# Side-chain swaps in an antibody against thioredoxin

The target is thioredoxin from Metakinetoplastina: MSVVDVYSVEQFRNIMSEDILTVAWFTAVWCGPCKTIERPMEKIAYEFPTVKFAKVDADNNSEIVSKCRVLQLPTFIIARSGKMLGHVIGANPGMLRQKLRDIIKDN

The starting antibody Fv, numbered sequentially along each chain: VH: EVQLVESGAEVKKPGSSVKVSCKASGDSFSNYPYSWVRQAPGQGLEWMGGILLIFGTTNYAQKFQGRVTITADESTSTAYMELSSLRSEDTAVYYCARDPKSVIPGDFDEEEEVVWGQGTTVTVSS VL: QSALTQPASVSGSLGQSVTISCTGSSSIGRRMVLMSWYQQHPGKAPNLMIYDTKRASGVSNRFSGSKSGNTASLTISGLQAEDEADYYCSSFVLNTGWVFGGGTKLTVL

Modelled complex:
Amino acid sequence: MSVVDVYSVEQFRNIMSEDILTVAWFTAVWCGPCKTIERPMEKIAYEFPTVKFAKVDADNNSEIVSKCRVLQLPTFIIARSGKMLGHVIGANPGMLRQKLRDIIKDN
Amino acid sequence: EVQLVESGAEVKKPGSSVKVSCKASGDSFSNYPYSWVRQAPGQGLEWMGGILLIFGTTNYAQKFQGRVTITADESTSTAYMELSSLRSEDTAVYYCARDPKSVIPGDFDEEEEVVWGQGTTVTVSS
Amino acid sequence: QSALTQPASVSGSLGQSVTISCTGSSSIGRRMVLMSWYQQHPGKAPNLMIYDTKRASGVSNRFSGSKSGNTASLTISGLQAEDEADYYCSSFVLNTGWVFGGGTKLTVL
């Protein structure tokens, strides 16, 4: 299970540029919808062991949030090798699961 | 080097609509968010809404919800703002702005820059 | 009514420093992601000066921005006549979008 906490812009850039399918998971401790999906996200991480999850706390990563133009929490950005492959806005773990399946199937 | 050219000034009657265009020069239109900001005579700046092309979403300030529609045409690199049910208090200069680049991972190194159109004067009077 | 509060006016003499404050209301508090500053001369479009705490490209190092909690500050050192303008703070606010302050008129004495 590869969940990495993001601490800096440079770390985030390096993670999202790797040739590994990665989900940037934008969240905050004060975000109610974010709390409702923590358990579902554990299940998704288990279902997709080859996918890296980069957890971006909005309170600690304001520059990343603004550069990614994240307006709502939670938001998920799916990327590989510096290229955005998909996104999910809001607490919709079913949609995230579906998009990951579709992206893996096409690659 | 990047320029935003807005459509010309308009005089409108109350109850009508106005659609202002904003043509962007240069490459990578779809990689930037575009905002619409207005300023009534002698008043401050007021964000109306924006379009975030990389996500395919629009967002509107609560005050304008239901009256404003923001769209874009990627083939002509043009953003549009349409404001309906015009009132005299909608008399203002309407700016488009290209906000700092949206993230595609790998584009984080670009300098922060906001490019403004020249403004479109819309006058609403009988 | 603006969720960002700025003083209506500030003044300073040539060569001095001034600081303009901008405070977010409790209603937008923790949802404020960044604070930015714009300069606007009469009849002109606004110009980005500070994006969060970084100077925009081409902006003099006489301009600096800082942020503490829900309050941002723009400091202009070595005041020059051309600094006389309106200054707007702005914030990127989660679940709301961009918000502008009411503006501050800077007079250079």

All structures and binding effects here are computed, and none has been tested experimentally.

## Light-chain Arg30Gly

Problem: Does light-chain Arg30Gly outperform the starting design?

Solution: No, predicted binding is on par. Arginine lies against target Trp30 and forms a salt bridge with Asp59. Glycine gives up both, suggesting they are dispensable. The starting design remains the template, the best design so far.

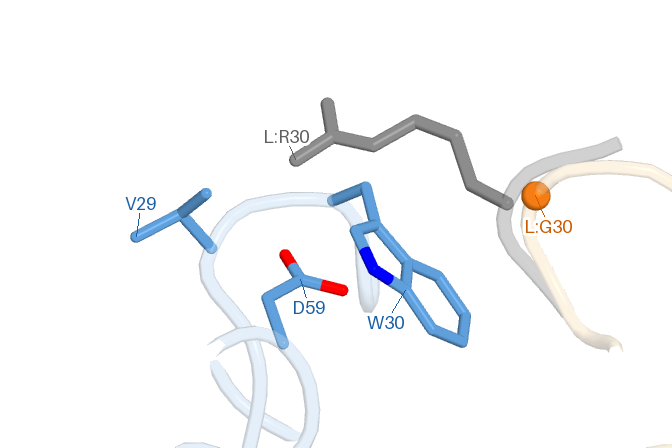
Light-chain Arg30Gly, with the old residue gray, the new one orange, and target Val29, Trp30 and Asp59 blue. Each close-up shows one of several predicted models, with close polar atoms joined by dashes; the text goes by what most predictions agree on, which may be fewer bonds.

## Heavy-chain Pro105Leu, light-chain Val33Phe and Tyr51Asn

Problem: What do these three swaps do to affinity?

Solution: They are predicted to raise it, and this candidate becomes the template. Heavy-chain Leu105 drops proline's contacts with target Met16, Ala79 and Gly82. Light-chain Phe33 keeps target Ser62 and Val65 but loses Ser66, and light-chain Asn51 loses tyrosine's hydrogen bond to target Arg69.

The benefit may be indirect: heavy-chain Ser102 now hydrogen-bonds to the target's Cys68 backbone, and heavy-chain Phe55 reaches target Ile89. No single swap can take the credit.

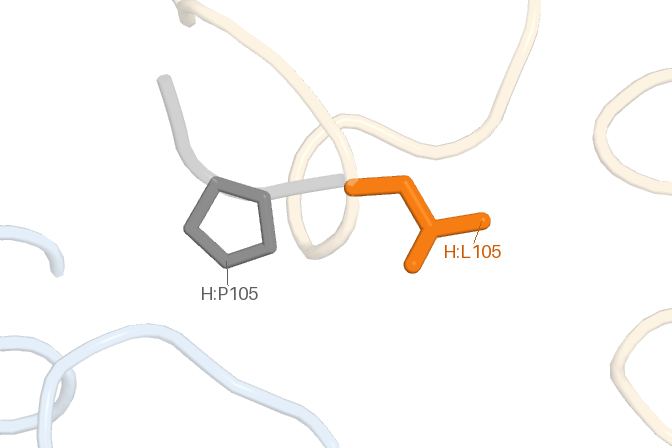
Heavy-chain Pro105Leu, with the old binder overlaid on the new pose and no target residue close enough to draw.

## Heavy-chain Phe55Arg and Val103Asp, light-chain Phe33Val

Problem: Is this combination good or bad for binding?

Solution: Bad, by prediction. Heavy-chain Arg55 hydrogen-bonds to the target backbone but abandons hydrophobic Ile77 and Ile89. Heavy-chain Asp103 loses valine's packing and backbone hydrogen bond with target Lys67, while light-chain Val33 preserves the existing contacts. Replacing nonpolar packing with charge may be the cost.

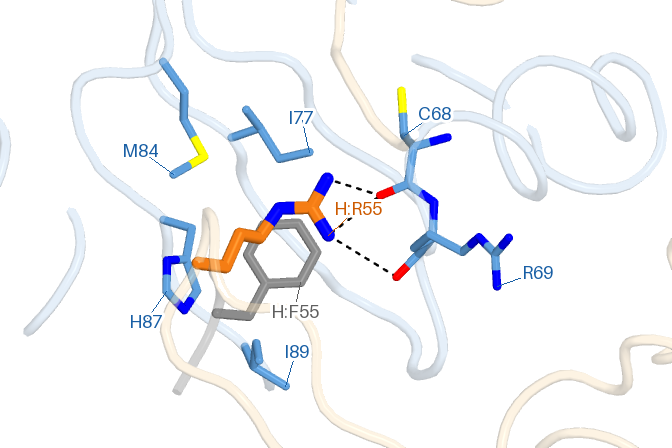
Heavy-chain Phe55Arg among target Cys68, Arg69, Ile77, Met84, His87 and Ile89.

## Heavy-chain Asp107Asn

Problem: Would heavy-chain Asp107Asn hurt how the antibody sticks?

Solution: No, it is predicted to help, and it joins the template. Aspartate only grazes target Arg13, and asparagine has no lasting contact. Heavy-chain Ile104 gains packing against target Phe12, so removing the charge may let the CDR-H3 loop settle differently.

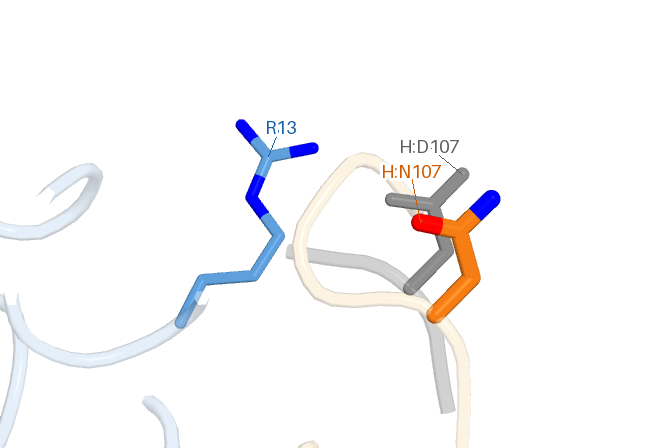
Heavy-chain Asp107Asn near target Arg13.

## Heavy-chain Ile54Trp and Glu111Arg, light-chain Leu34His

Problem: Before this candidate goes on an order sheet, do its swaps hurt binding?

Solution: Yes, predicted binding suffers greatly. Heavy-chain Trp54 rests against target Arg69 and Met84, where isoleucine made little contact. Heavy-chain position 111 stays off the target, and light-chain position 34 stays against target Ser66. The damage may lie elsewhere, as heavy-chain Phe108 loses packing with target Phe12 and its backbone hydrogen bond to Lys67.

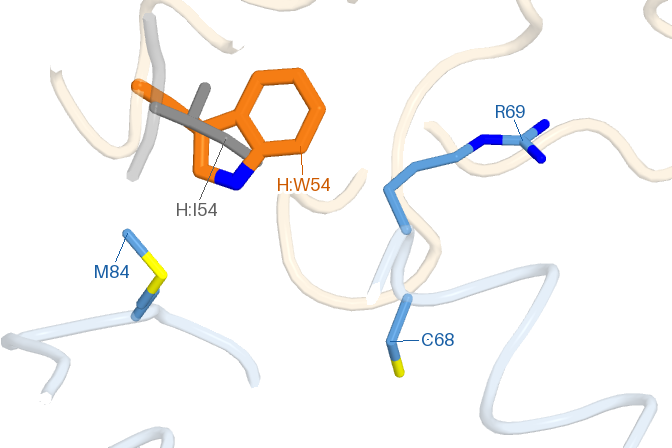
Heavy-chain Ile54Trp beside target Cys68, Arg69 and Met84.

## Heavy-chain Phe55Tyr, Lys101Asn and Val103Asp

Problem: Is it fair to say this candidate outperforms the template?

Solution: No, it is predicted to fall far short. Heavy-chain Tyr55 adds a hydrogen bond to the target's Cys68 backbone, but heavy-chain Ser102 loses its own. Heavy-chain Asp103 lets go of target Lys67, which heavy-chain position 101 still only brushes. A loosened CDR-H3 could explain the drop.

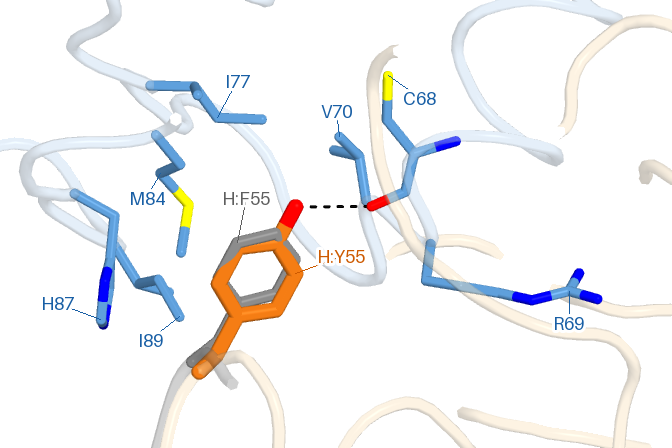
Heavy-chain Phe55Tyr with target Cys68, Arg69, Ile77, Met84 and His87.

## Heavy-chain Phe55Leu

Problem: What does heavy-chain Phe55Leu do to affinity?

Solution: It sharply lowers predicted affinity. Phenylalanine spans target Ile77, Met84, His87 and Ile89. Leucine keeps the backbone hydrogen bond to His87 but no longer reaches Met84 or Ile89. Hydrophobicity alone seems insufficient, and this patch probably needs the breadth of an aromatic ring.

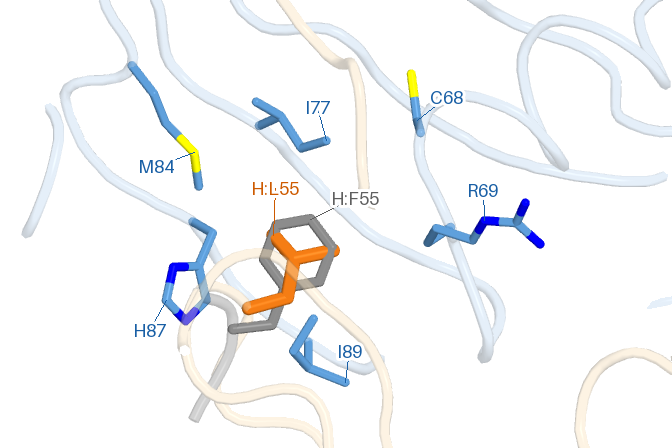
Heavy-chain Phe55Leu facing target Ile77, Met84, His87 and Ile89.

## Heavy-chain Leu105Pro and Asn107Asp, light-chain Phe33Val

Problem: Good or bad for binding: restoring these three starting residues?

Solution: Bad, in the model. Heavy-chain Pro105 trades target Met84 for Met16, Ala79, Gly82 and Lys83. Light-chain Val33 adds target Ser62, and heavy-chain Asp107 stays out of contact. These gains may be outweighed as heavy-chain Ser102 and Ile104 lose packing with target Cys68 and Phe12, respectively.

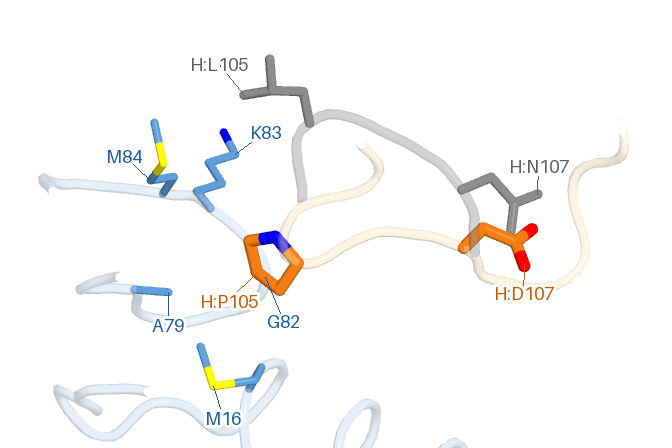
Heavy-chain Leu105Pro and Asn107Asp, with the old binder overlaid on the new pose, near target Met16, Ala79, Gly82, Lys83 and Met84.

## Heavy-chain Pro100Tyr, light-chain Val93Ile and Trp98Glu

Problem: Would these swaps weaken the antibody's hold?

Solution: Yes, they are predicted to. Heavy-chain Tyr100 replaces proline's backbone hydrogen bond to target Arg69 with hydrogen bonds to Ser66 and Arg69. Light-chain positions 93 and 98 lose faint contacts with target Leu71 and Arg69, respectively. The contacts do not readily explain the decline.

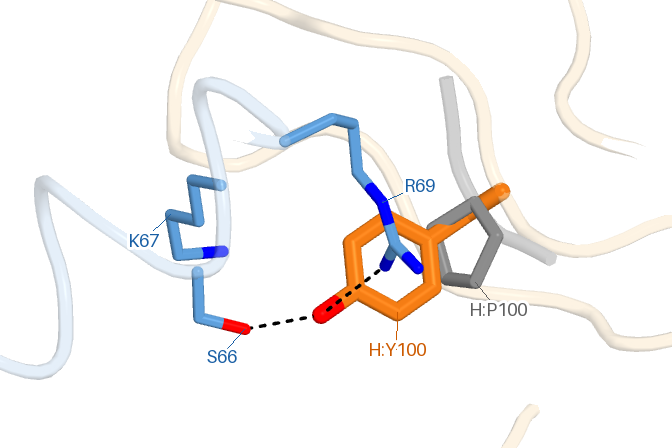
Heavy-chain Pro100Tyr beside target Ser66, Lys67 and Arg69.

## Heavy-chain Lys101Asn

Problem: Before anyone orders heavy-chain Lys101Asn, does it hurt binding?

Solution: Yes, modeled binding suffers badly. Both side chains only skim the target near Lys67. However, heavy-chain Phe55 loses its backbone hydrogen bond to target His87 and its contact with Ile89, so the lysine may support the pose indirectly.

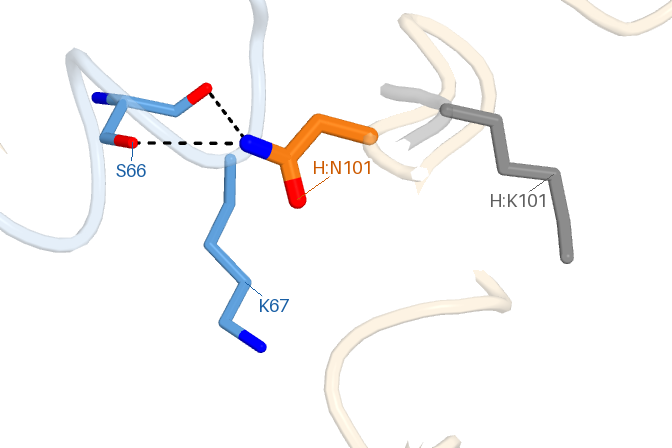
Heavy-chain Lys101Asn near target Ser66 and Lys67.

## Heavy-chain Val103Asp

Problem: Does heavy-chain Val103Asp outperform the template?

Solution: No, it is predicted to underperform. Aspartate keeps the backbone hydrogen bond with target Lys67 but loses valine's packing, and no salt bridge appears. Neighboring heavy-chain Ser102 and Ile104 also lose packing. A nonpolar side chain seems to suit this spot better than an opposite charge.

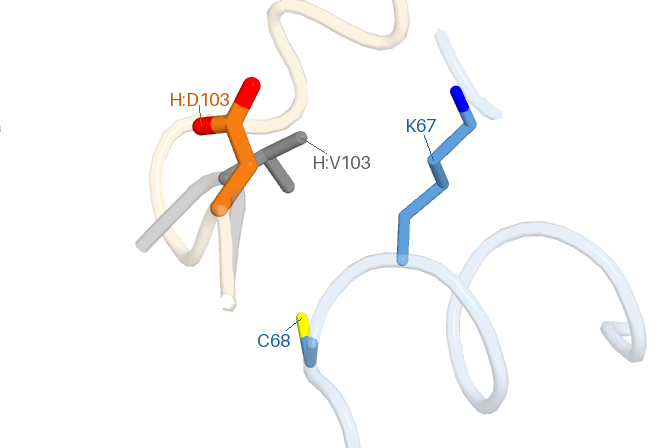
Heavy-chain Val103Asp beside target Lys67 and Cys68.

## Heavy-chain Phe55Tyr

Problem: What does heavy-chain Phe55Tyr alone do to affinity?

Solution: It leaves predicted affinity about unchanged. Tyrosine preserves phenylalanine's contacts, adding packing with target Arg69 and a hydrogen bond to the Cys68 backbone. That bond may merely repay the cost of removing the hydroxyl from water. The template keeps phenylalanine.

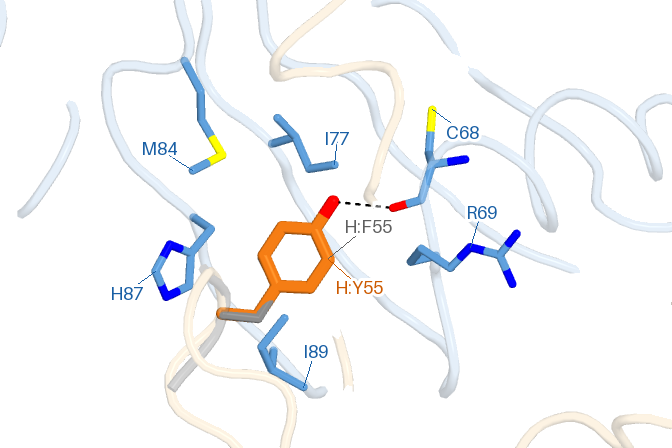
Heavy-chain Phe55Tyr among target Cys68, Arg69, Ile77, Met84, His87 and Ile89.

## Heavy-chain Glu112Arg

Problem: Good or bad for binding: heavy-chain Glu112Arg?

Solution: Very bad, by prediction. Neither residue holds a stable contact with the target, yet heavy-chain Phe55 loses target Ile89 and heavy-chain Ile104 loses target Phe12. Reversing the charge may disturb CDR-H3, or repel the target's basic residues.

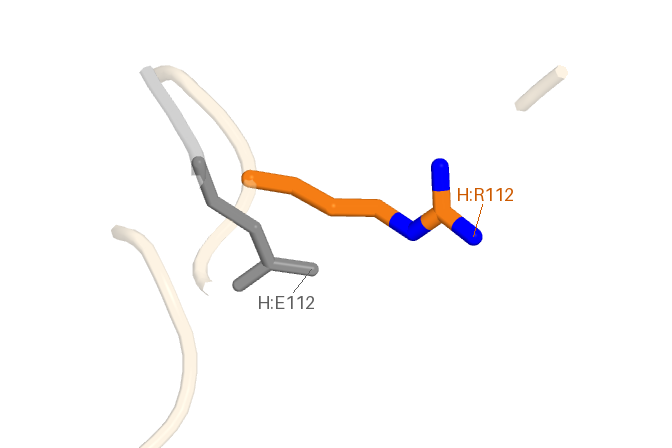
Heavy-chain Glu112Arg, with no target residue near enough to show.

## Heavy-chain Ser102Tyr and Val103Gln, light-chain Arg30Val

Problem: Would this trio hurt how the antibody sticks?

Solution: Yes, it is predicted to hurt a lot. Heavy-chain Tyr102 loses serine's hydrogen bond to target Cys68, heavy-chain Gln103 loses valine's hold on target Lys67, and light-chain Val30 leaves target Trp30. The larger heavy-chain residues may fit poorly so close to the target backbone.

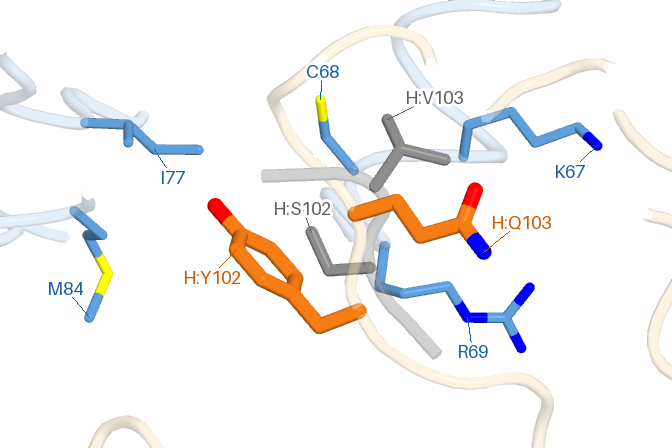
Heavy-chain Ser102Tyr and Val103Gln with target Lys67, Cys68, Arg69, Ile77 and Met84.

## Heavy-chain Phe55Tyr, Ser102Asp and Val103Asp

Problem: Before these swaps get ordered, do they hurt binding?

Solution: Yes, predicted binding drops steeply. Heavy-chain Asp102 gains a salt bridge with target Arg69 but gives up Cys68. Heavy-chain Tyr55 hydrogen-bonds to target Cys68 while losing Ile89, and heavy-chain Asp103 scarcely meets target Lys67. Charge pairing apparently cannot replace the original close fit.

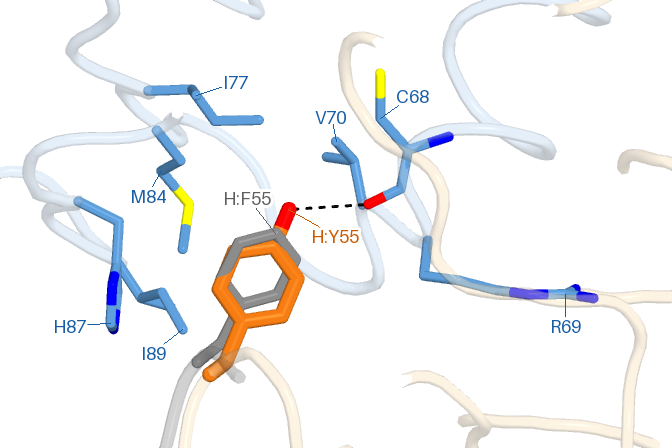
Heavy-chain Phe55Tyr near target Cys68, Arg69, Ile77, His87 and Ile89.

## Heavy-chain Val103Glu and Asp109Gln, light-chain Arg30Glu

Problem: Does this candidate bind better than the template?

Solution: No, it is expected to bind worse. Heavy-chain Glu103 retains valine's contacts with target Lys67, light-chain Glu30 still meets target Trp30, and heavy-chain position 109 remains unengaged. Heavy-chain Ser102 loses packing with target Cys68, but the contacts otherwise explain little.

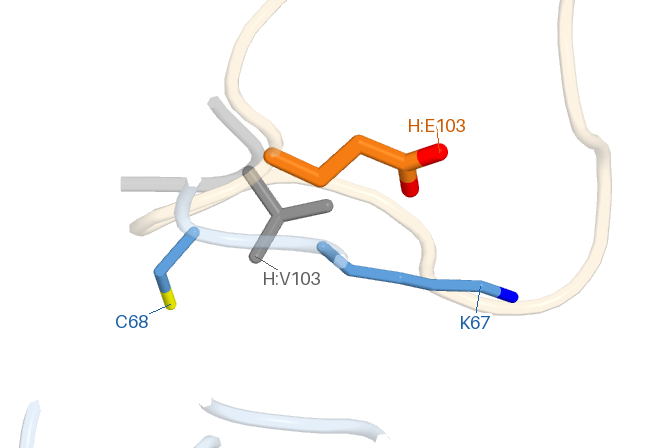
Heavy-chain Val103Glu beside target Lys67 and Cys68.

## Light-chain Trp98His

Problem: What does light-chain Trp98His do to affinity?

Solution: It lowers predicted affinity. Tryptophan makes glancing contact with target Arg69, which histidine lacks. That seems too little to explain the loss, so the larger ring may instead brace the antibody's own loops.

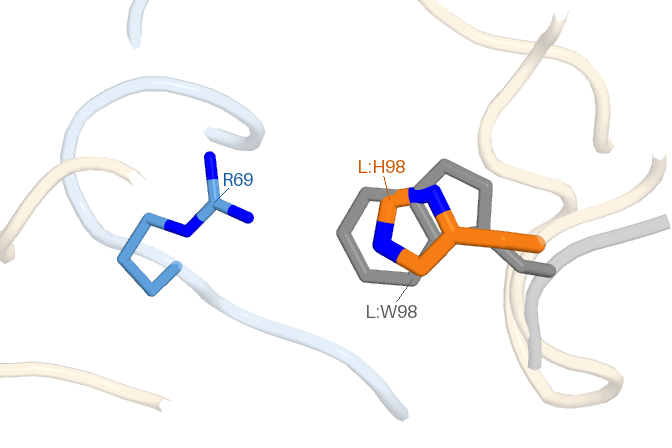
Light-chain Trp98His near target Arg69.

## What this target wants from a binder

The best design overall carries heavy-chain Pro105Leu and Asp107Asn with light-chain Val33Phe and Tyr51Asn: VH: EVQLVESGAEVKKPGSSVKVSCKASGDSFSNYPYSWVRQAPGQGLEWMGGILLIFGTTNYAQKFQGRVTITADESTSTAYMELSSLRSEDTAVYYCARDPKSVILGNFDEEEEVVWGQGTTVTVSS VL: QSALTQPASVSGSLGQSVTISCTGSSSIGRRMFLMSWYQQHPGKAPNLMINDTKRASGVSNRFSGSKSGNTASLTISGLQAEDEADYYCSSFVLNTGWVFGGGTKLTVL

It is predicted to bind far better than the starting antibody, with moderate confidence in the modeled interface.

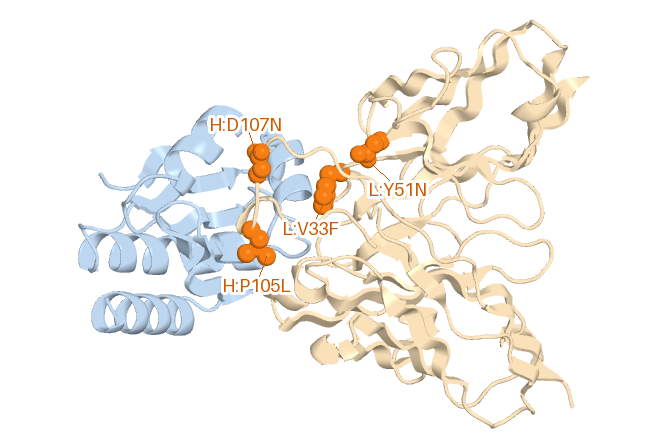
The final complex, with the target pale blue, the antibody pale orange and the changed side chains as orange spheres.

The predictions favor an aromatic ring, phenylalanine or tyrosine, at heavy-chain position 55, covering target Ile77, Met84, His87 and Ile89. They also favor a close-fitting CDR-H3. Heavy-chain Pro100, small polar Ser102 and nonpolar Val103 follow the target from Lys67 to Arg69, while hydrophobic heavy-chain Ile104 and Phe108 meet target Phe12. Neutral asparagine is preferred to aspartate at heavy-chain position 107, and the other retained swaps are supported only as a group.

Light-chain Phe33 and Leu34 lay nonpolar surface against the target around Ser66, as light-chain Phe92 and Leu94 do around target Leu71. Light-chain Arg30 appears dispensable in the starting design.

In the heavy chain, the predictions disfavor leucine at 55, aspartate at 103, and combinations that put bulk or charge at 102. They also favor keeping heavy-chain Lys101 and Glu112 and light-chain Trp98, which seem to matter despite making little or no contact with the target.